Student: How does the starting design, an antibody Fv, sit on its target, T cell receptor beta variable 6-2?

Target: MSLGLLCCGAFSLLWAGPVNAGVTQTPKFRVLKTGQSMTLLCAQDMNHEYMYWYRQDPGMGLRLIHYSVGEGTTAKGEVPDGYNVSRLKKQNFLLGLESAAPSQTSVYFCASSY

Starting design: VH: QVQLQQSGAELSKPGASVKMSCKASGYTFTGFTMHWIKQRPGQGLEWIGYIRPSNGDTEYNQNFKDKATLTADKSSSTAYMELSSLTSEDSAVYYCARFSAAFAYWGQGTTLTVSS VL: DIQLTQSPSSLAVSAGDNVTMSCKSSQSLFDEDEEQNKLAWYQQKPGQSPKLLIYWAKYEASGVPDRFTGSGSGTDFTLTISRVQVEDLAIYYCHQDLDGHTFGGGTKLEIK

A model of the two together, with the target as the first chain:
């Protein structure tokens, strides 16, 4: 049995404001078995149009996985393989791992912007 | 815009097989599992199984594992379900649906009628 | 296997009424990894495909009027429709995805 995904932290990475309130990630930390499916929730109530999911890895900085320019739409980022996203409501942007792999062990961040 | 377009109505005889399709558009087909759901006339919803188009993995409801076969063609973004050894109990509407946190996107349904 | 029991099986109300309907699960639907209850609600109008209303017990899907509210946790879940309108005539299904996929038997809502 293999170790799976490590997930942590919520940051508002896309605006210079002093406040990161209003963007939350659920869950903040999990260990997954290889092959396990998992969906992360990013929620904001700031009426922001854009939402983003990133991963951060040692020596690689932040890499965009997927983003959304509005409710019901999604687009691929730099490293979309192995992930899916859903924007079922303007406030909520879901990141899905349909089958967790060891290479997906990372720190995941969501962000939102106008 | 996510759309799931299913193949047209089927009329079949007992003992035959039928293969129906679900063509996806407006999203990356290999990014989500595609599920199939049965609804007999005037009755509720019954989950049949799913296929993961990225690698062909399938899972079946135990009640359908000897009845249904799920496949997908990545090049055409189309999922297929074949039903074998048809009986009158197979007369139903069959939906395809894309799953993430729930079934937010459904096809329009394919009506199968099995009559002697 | 997880069983879902919906009640009542049917009800008829007047437009403007508030209604509630129940979905009970044979075991808890809380997923400790996602920290969500894996329960959804669907509306199916005559002759149409099901439409997602609520996912993870309480989150509204796109285009769903505010009068639809999901609540509950563990084994007991409720869908509430405030100020019911004529177009809400439908069968409502709950659905679990914690272990496999199961639908409840449905609650038929009629408007007098």
């Amino acid at each position: 049995m293999s170790l799976g995904l490590l997930c942590c932290g919520a940051f508002s990475l896309l605006w210079a404001g002093p406040v990161n309130a209003g963007v939350t990630q659920t869950p903040k930390f999990r260990v997954l078995k290889t092959g396990q499916s998992m969906t992360l929730l990013c929620a904001q109530d700031m009426n922001h149009e854009y939402m983003y999911w990133y991963r951060q890895d040692p020596g690689m900085g932040l890499r965009l996985i997927h983003y959304s320019v509005g409710e019901g739409t999604t687009a691929k980022g730099e490293v979309p393989d192995g992930y899916n996203v859903s924007r079922l409501k303007k406030q909520n942007f879901l990141l899905g791992l349909e089958s967790a792999a060891p290479s997906q062990t990372s720190v995941y961040f969501c962000a939102s912007s106008y | 815009q996510v759309q799931l377009q299913q193949s047209g109505a089927e009329l079949s005889k007992p003992g035959a097989s039928v293969k129906m399709s679900c063509k996806a558009s407006g999203y990356t087909f290999t990014g989500f599992t595609m599920h199939w759901i049965k609804q007999r006339p005037g009755q509720g919803l019954e989950w049949i199984g799913y296929i993961r188009p990225s690698n062909g993995d399938t899972e079946y409801n135990q009640n359908f594992k000897d009845k249904a076969t799920l496949t997908a063609d990545k090049s055409s973004s189309t999922a297929y379900m074949e039903l074998s050894s048809l009986t009158s109990e197979d007369s139903a509407v069959y939906y395809c649906a894309r799953f993430s946190a729930a079934f937010a996107y459904w096809g329009q349904g394919t009506t199968l009628t099995v009559s002697s | 296997d997880i069983q879902l029991t919906q009640s009542p099986s049917s009800l008829a109300v007047s437009a403007g009424d508030n209604v509630t309907m129940s979905c009970k699960s044979s075991q808890s639907l809380f997923d400790e990894d996602e920290e969500q209850n894996k329960l959804a609600w669907y509306q199916q109008k005559p002759g149409q495909s099901p439409k997602l209303l609520i996912y993870w017990a309480k989150y509204e899907a796109s285009g769903v009027p505010d009068r639809f509210t999901g609540s509950g946790s563990g084994t007991d879940f409720t869908l509430t429709i405030s100020r019911v309108q004529v177009e809400d005539l439908a069968i409502y299904y709950c659905h679990q995805d914690l272990d496999g996929h199961t639908f409840g038997g449905g609650t038929k809502l009629e408007i007098k």

Tutor: Every structure and binding effect here is a computed prediction, not a measurement, and numbering runs sequentially along each chain. The heavy loops meet target Asn84, Ser86 and Glu98. Light CDR-L1 reaches target Arg30 and Thr39, while CDR-L2 lies against target Leu41, Glu71, Leu88 and Lys89.

Student: Should light S62T count as a gain-of-binding swap?

Tutor: No, predicted binding is neutral. In CDR-L2, threonine keeps serine's packing on target Glu71 and its backbone pairing with target Leu88. It trades a hydrogen bond to Glu71 for one to Leu88's backbone, apparently an even exchange. Serine stays.

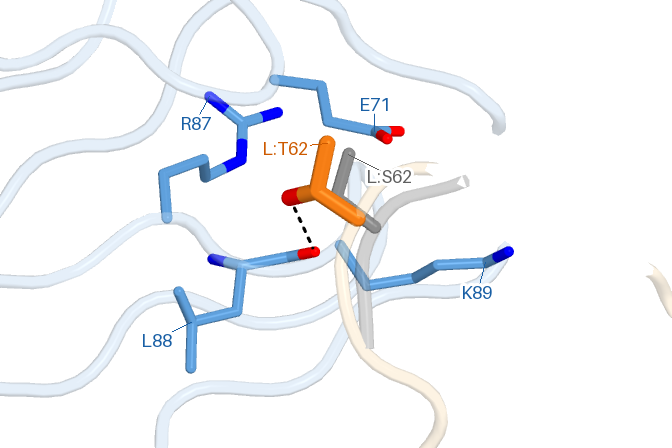
Light S62T near target Glu71 and Leu88, with the old side chain gray, the new one orange and target residues blue. Throughout, dashed lines are the polar contacts of just the one model drawn; a bond that most other predictions lack is treated as absent in the text.

Student: Imagine heavy R98N, light E35V and light S62R together. How does affinity compare?

Tutor: It is predicted to be far lower. Originally, heavy Arg98 grazes target Ser86, light Glu35 rests on target Thr26 and Pro27, and light Ser62 holds target Glu71 and Leu88. The variant has no reliable pose, so its contacts can't be read or any one swap blamed. All are dropped.

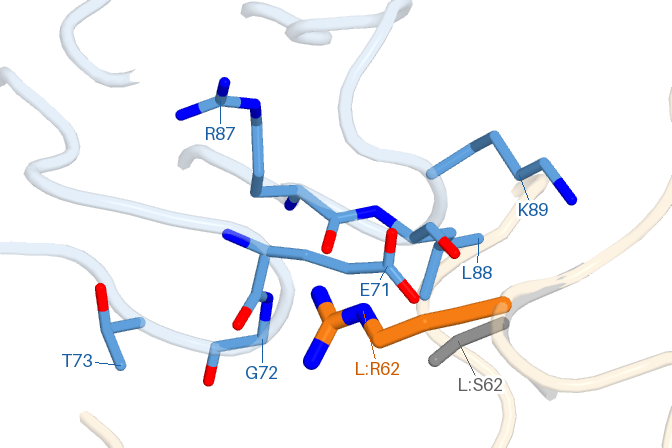
Light S62R, laid onto the earlier design's pose, near target Glu71, Leu88 and Lys89.

Student: Would light E34L mature affinity?

Tutor: No, it sharply erodes predicted affinity. Glu34, in CDR-L1, lies against target Met38 and Thr39 and hydrogen-bonds to Thr39's backbone. Leucine, with no polar tip, keeps only the Thr39 packing. Neighbouring light Glu32 and Asp33 lose hydrogen bonds too, suggesting the loop loses an anchor. Glutamate stays.

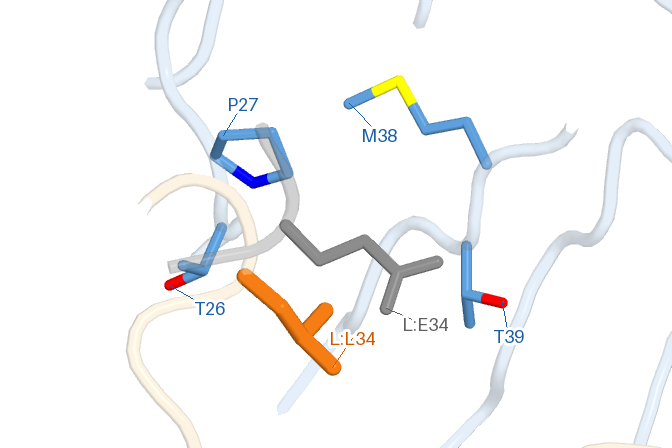
Light E34L beside target Met38 and Thr39.

Student: What would you expect from heavy S54Y with light S62A?

Tutor: Expect weaker binding. Heavy position 54, in CDR-H2, makes no lasting contact as either residue. Light Ala62 keeps the packing and backbone pairing but loses the hydrogen bond to target Glu71. Threonine loses that harmlessly, though it gains another, so the cause is uncertain. Neither swap is kept.

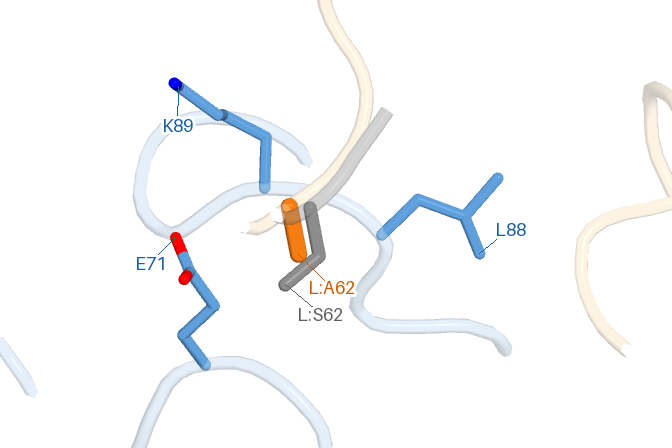
Light S62A beside target Glu71, Leu88 and Lys89.

Student: Claim: heavy S54L binds better than the running best. Agree?

Tutor: Disagree; it's predicted to be about equal. Like serine, leucine finds no steady partner, so its hydrophobic surface seems to go unused. Light Trp56 picks up target Leu41 without evident benefit, and the starting design remains the running best.

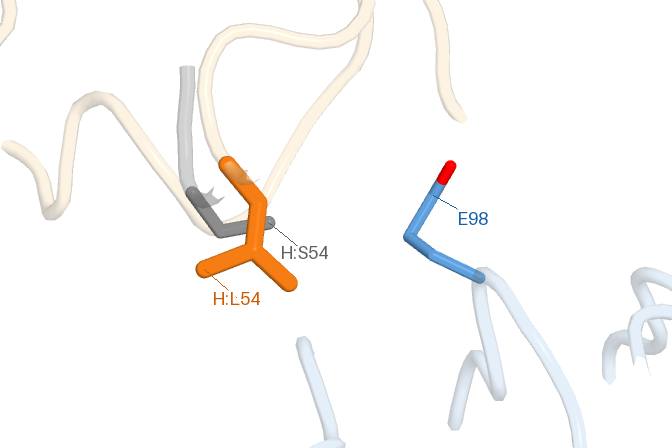
Heavy S54L with target Glu98.

Student: If the binder carries heavy G31S, T33S and S100I, does binding get stronger?

Tutor: Yes, it is predicted to strengthen, making this the running best. In CDR-H1, Ser31 keeps glycine's backbone hydrogen bond to target Asn84, and Ser33 hydrogen-bonds to target Glu98, which threonine only brushes. In CDR-H3, Ile100 gives up a hydrogen bond to target Ser86 but nestles against target Thr39, Asn84, Val85, Ser86 and Leu94. Covering that strand surface with a branched hydrophobic side chain plausibly helps, though the swaps share the credit.

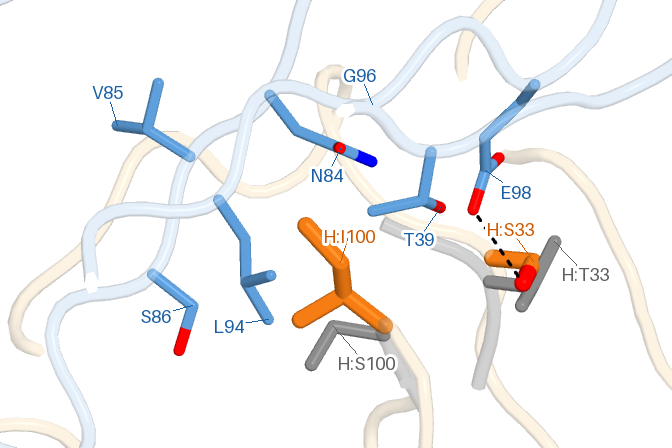
Heavy S100I and T33S with target Asn84, Val85, Ser86, Leu94 and Glu98.

Student: Is heavy F32Y a gain-of-binding swap?

Tutor: No, modelled binding is neutral. This CDR-H1 ring still rests on target Asn84, and the added hydroxyl bonds to target Val85's backbone. Heavy Ile100 loses touch with target Thr39, perhaps offsetting that. The running best is unchanged.

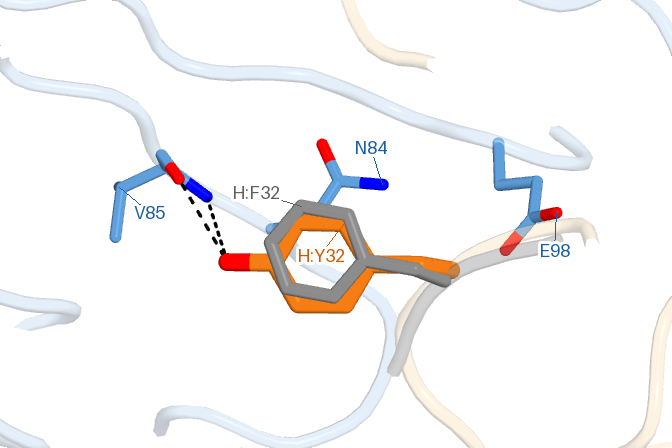
Heavy F32Y beside target Asn84 and Val85.

Student: Imagine adding only light D33S and Y59S. Where does affinity land?

Tutor: Far below the running best, by prediction. Asp33 packs and forms a salt bridge with target Arg30 and hydrogen-bonds to target Gln36; short, uncharged serine keeps only a backbone bond to Arg30. Tyr59 covers target Leu41, whereas Ser59 merely skims target Asn92. Either loss could matter, and both swaps are dropped.

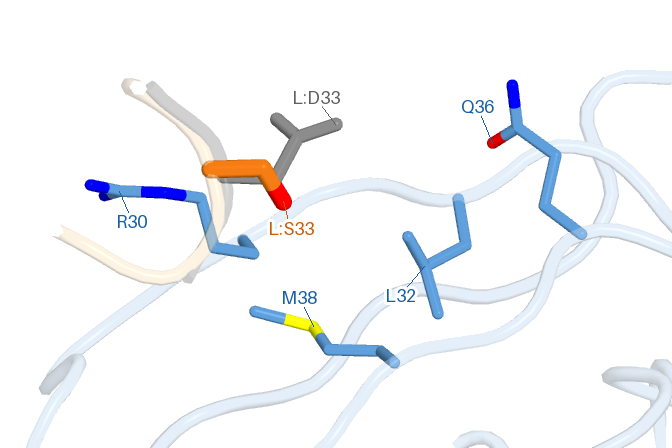
Light D33S near target Arg30 and Gln36.

Student: Would light Y55V be affinity-maturing?

Tutor: Yes, it matures predicted affinity and becomes the running best. This framework tyrosine lies on target Leu88 and Leu94; valine touches only Leu88. A few other contacts go too, but light Glu60 gains packing and backbone pairing with target Lys89, and heavy Thr28 hydrogen-bonds to target Lys76. The smaller side chain may let CDR-L2 settle against the target's strand.

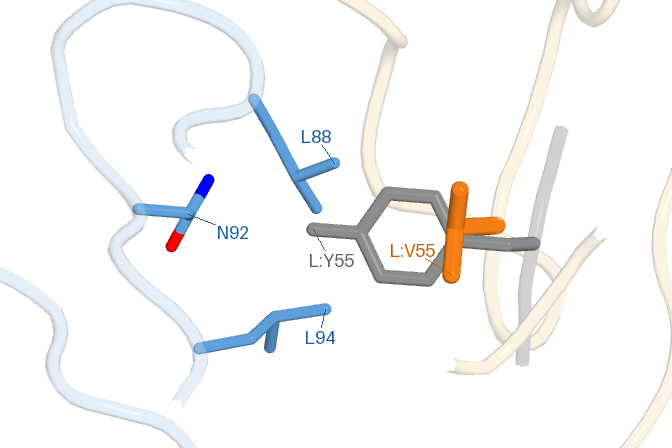
Light Y55V beside target Leu88, Asn92 and Leu94.

Student: What do you expect from heavy I100S with light V55Y and D97S?

Tutor: Expect binding to weaken, so none is kept. Heavy Ser100 exchanges packing along target Asn84 to Ser86 for a hydrogen bond to Ser86. Light Tyr55 adds a bond to target Asn92, but the backbone bonds from light Glu60 and Val64 to target Lys89 vanish. Light position 97 has no steady contact either way. The two reversions are the likelier cause, though neither is isolated.

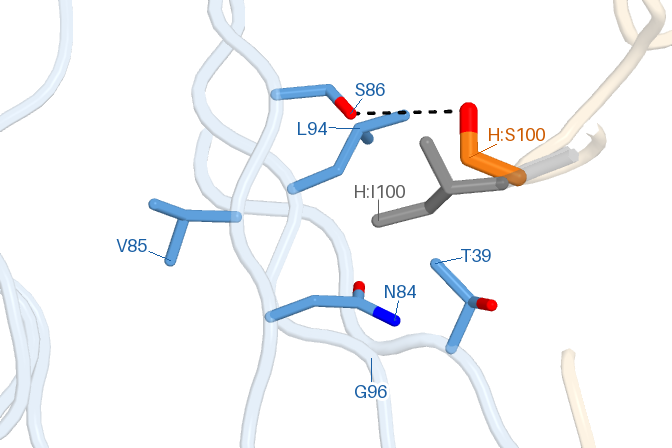
Heavy I100S facing target Asn84, Val85 and Ser86.

Student: Claim: heavy S31R with I100G beats the running best. Agree?

Tutor: Disagree; it's predicted to bind far worse. Arg31 loses the backbone bond to target Asn84 and only brushes nearby residues. Gly100 has no side chain to cover target Asn84 to Ser86. Both changes probably loosen the hold on that strand, and both are discarded.

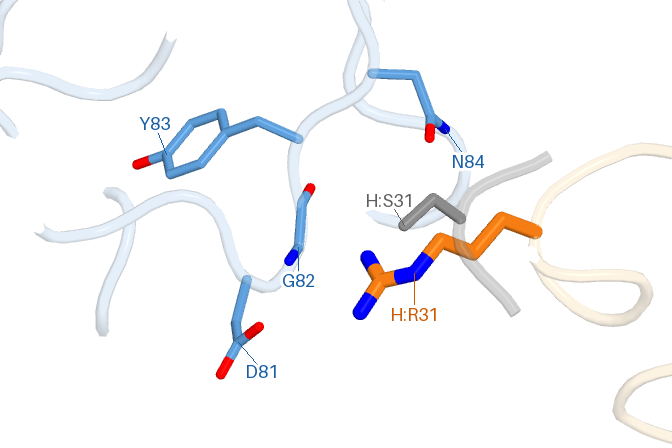
Heavy S31R near target Gly82, Tyr83 and Asn84.

Student: If the binder carries heavy S54R, does it hold more tightly?

Tutor: No, predicted binding stays about the same. Serine has no lasting contact, and even long arginine just grazes target Gly82, forming no salt bridge. The position seems peripheral, and serine remains.

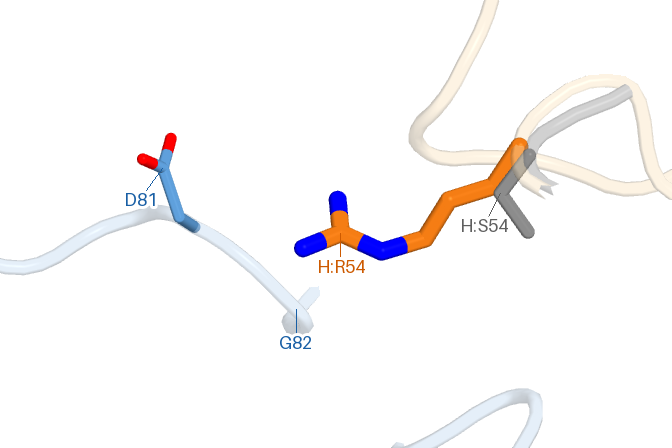
Heavy S54R near target Asp81 and Gly82.

Student: Should light E34Y count as gaining binding?

Tutor: No, it is neutral in the prediction, so glutamate stays. Tyrosine packs on target Met38 and Thr39 and bonds to target Ser37's backbone in place of Thr39's. Set beside leucine's result, this suggests that reaching the backbone with a polar group matters more than charge.

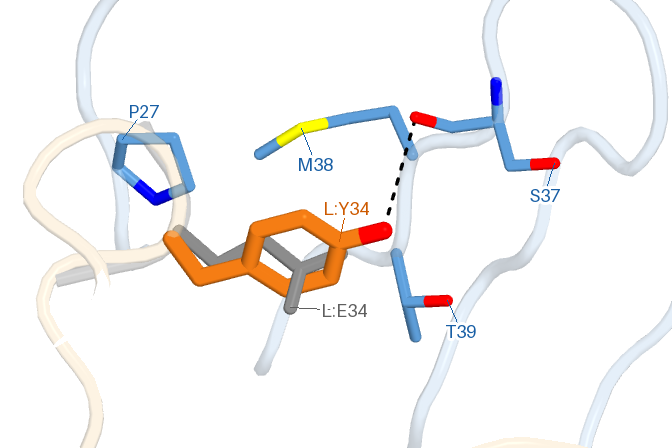
Light E34Y beside target Ser37, Met38 and Thr39.

Student: Imagine heavy F32Y together with heavy A104D. How does affinity compare?

Tutor: Predicted affinity is higher, and both are kept. Tyr32 again stays on target Asn84 and adds the bond to target Val85's backbone. In CDR-H3, Ala104 has no steady contact by now, and aspartate only skims target Ser86. F32Y alone is neutral on an earlier background, so the gain could reflect Asp104, the pairing or the new context; the contacts don't settle it.

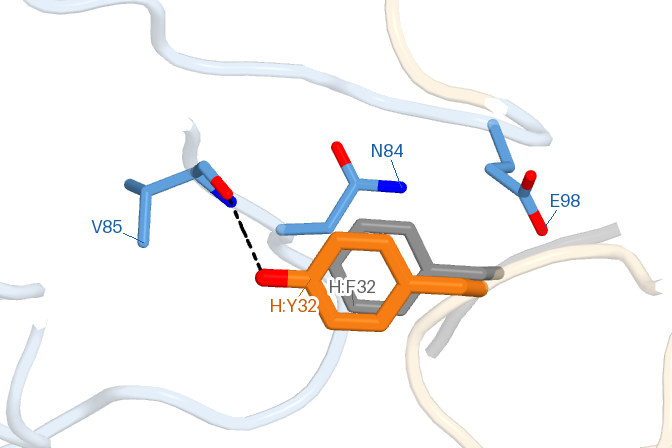
Heavy F32Y with target Asn84, Val85 and Glu98.

Student: Which design is best overall?

Tutor: That one, carrying heavy G31S, F32Y, T33S, S100I and A104D with light Y55V. It is predicted to bind far better than the start, with a confidently modelled interface.

Final design: VH: QVQLQQSGAELSKPGASVKMSCKASGYTFTSYSMHWIKQRPGQGLEWIGYIRPSNGDTEYNQNFKDKATLTADKSSSTAYMELSSLTSEDSAVYYCARFIAAFDYWGQGTTLTVSS VL: DIQLTQSPSSLAVSAGDNVTMSCKSSQSLFDEDEEQNKLAWYQQKPGQSPKLLIVWAKYEASGVPDRFTGSGSGTDFTLTISRVQVEDLAIYYCHQDLDGHTFGGGTKLEIK

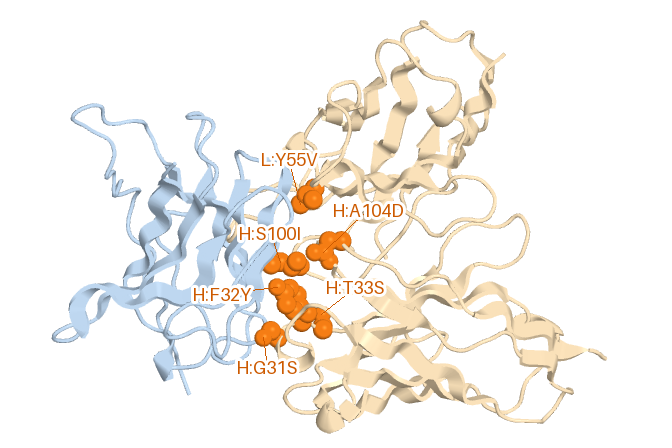
The final complex, with the target pale blue, the binder pale orange and side chains that differ from the start as orange spheres.

Student: So what does this target want from a binder?

Tutor: On the heavy chain, the predictions favor a branched hydrophobic residue at 100 and an aromatic ring at 32, covering target Asn84 to Ser86. Small residues at 31 and 33 bond to target Asn84 and Glu98, while position 54 offers little.

On the light chain, they favor Asp33 against target Arg30, a backbone-bonding side chain at 34, and Tyr59 over target Leu41. Compact valine at 55 suits target Leu88, with Glu60 engaging target Lys89 and serine or threonine at 62 beside target Glu71.

They argue against leucine at light 34 and, judging only from combined swaps, against shrinking heavy 100 or stripping light 33 and 59 down to serine.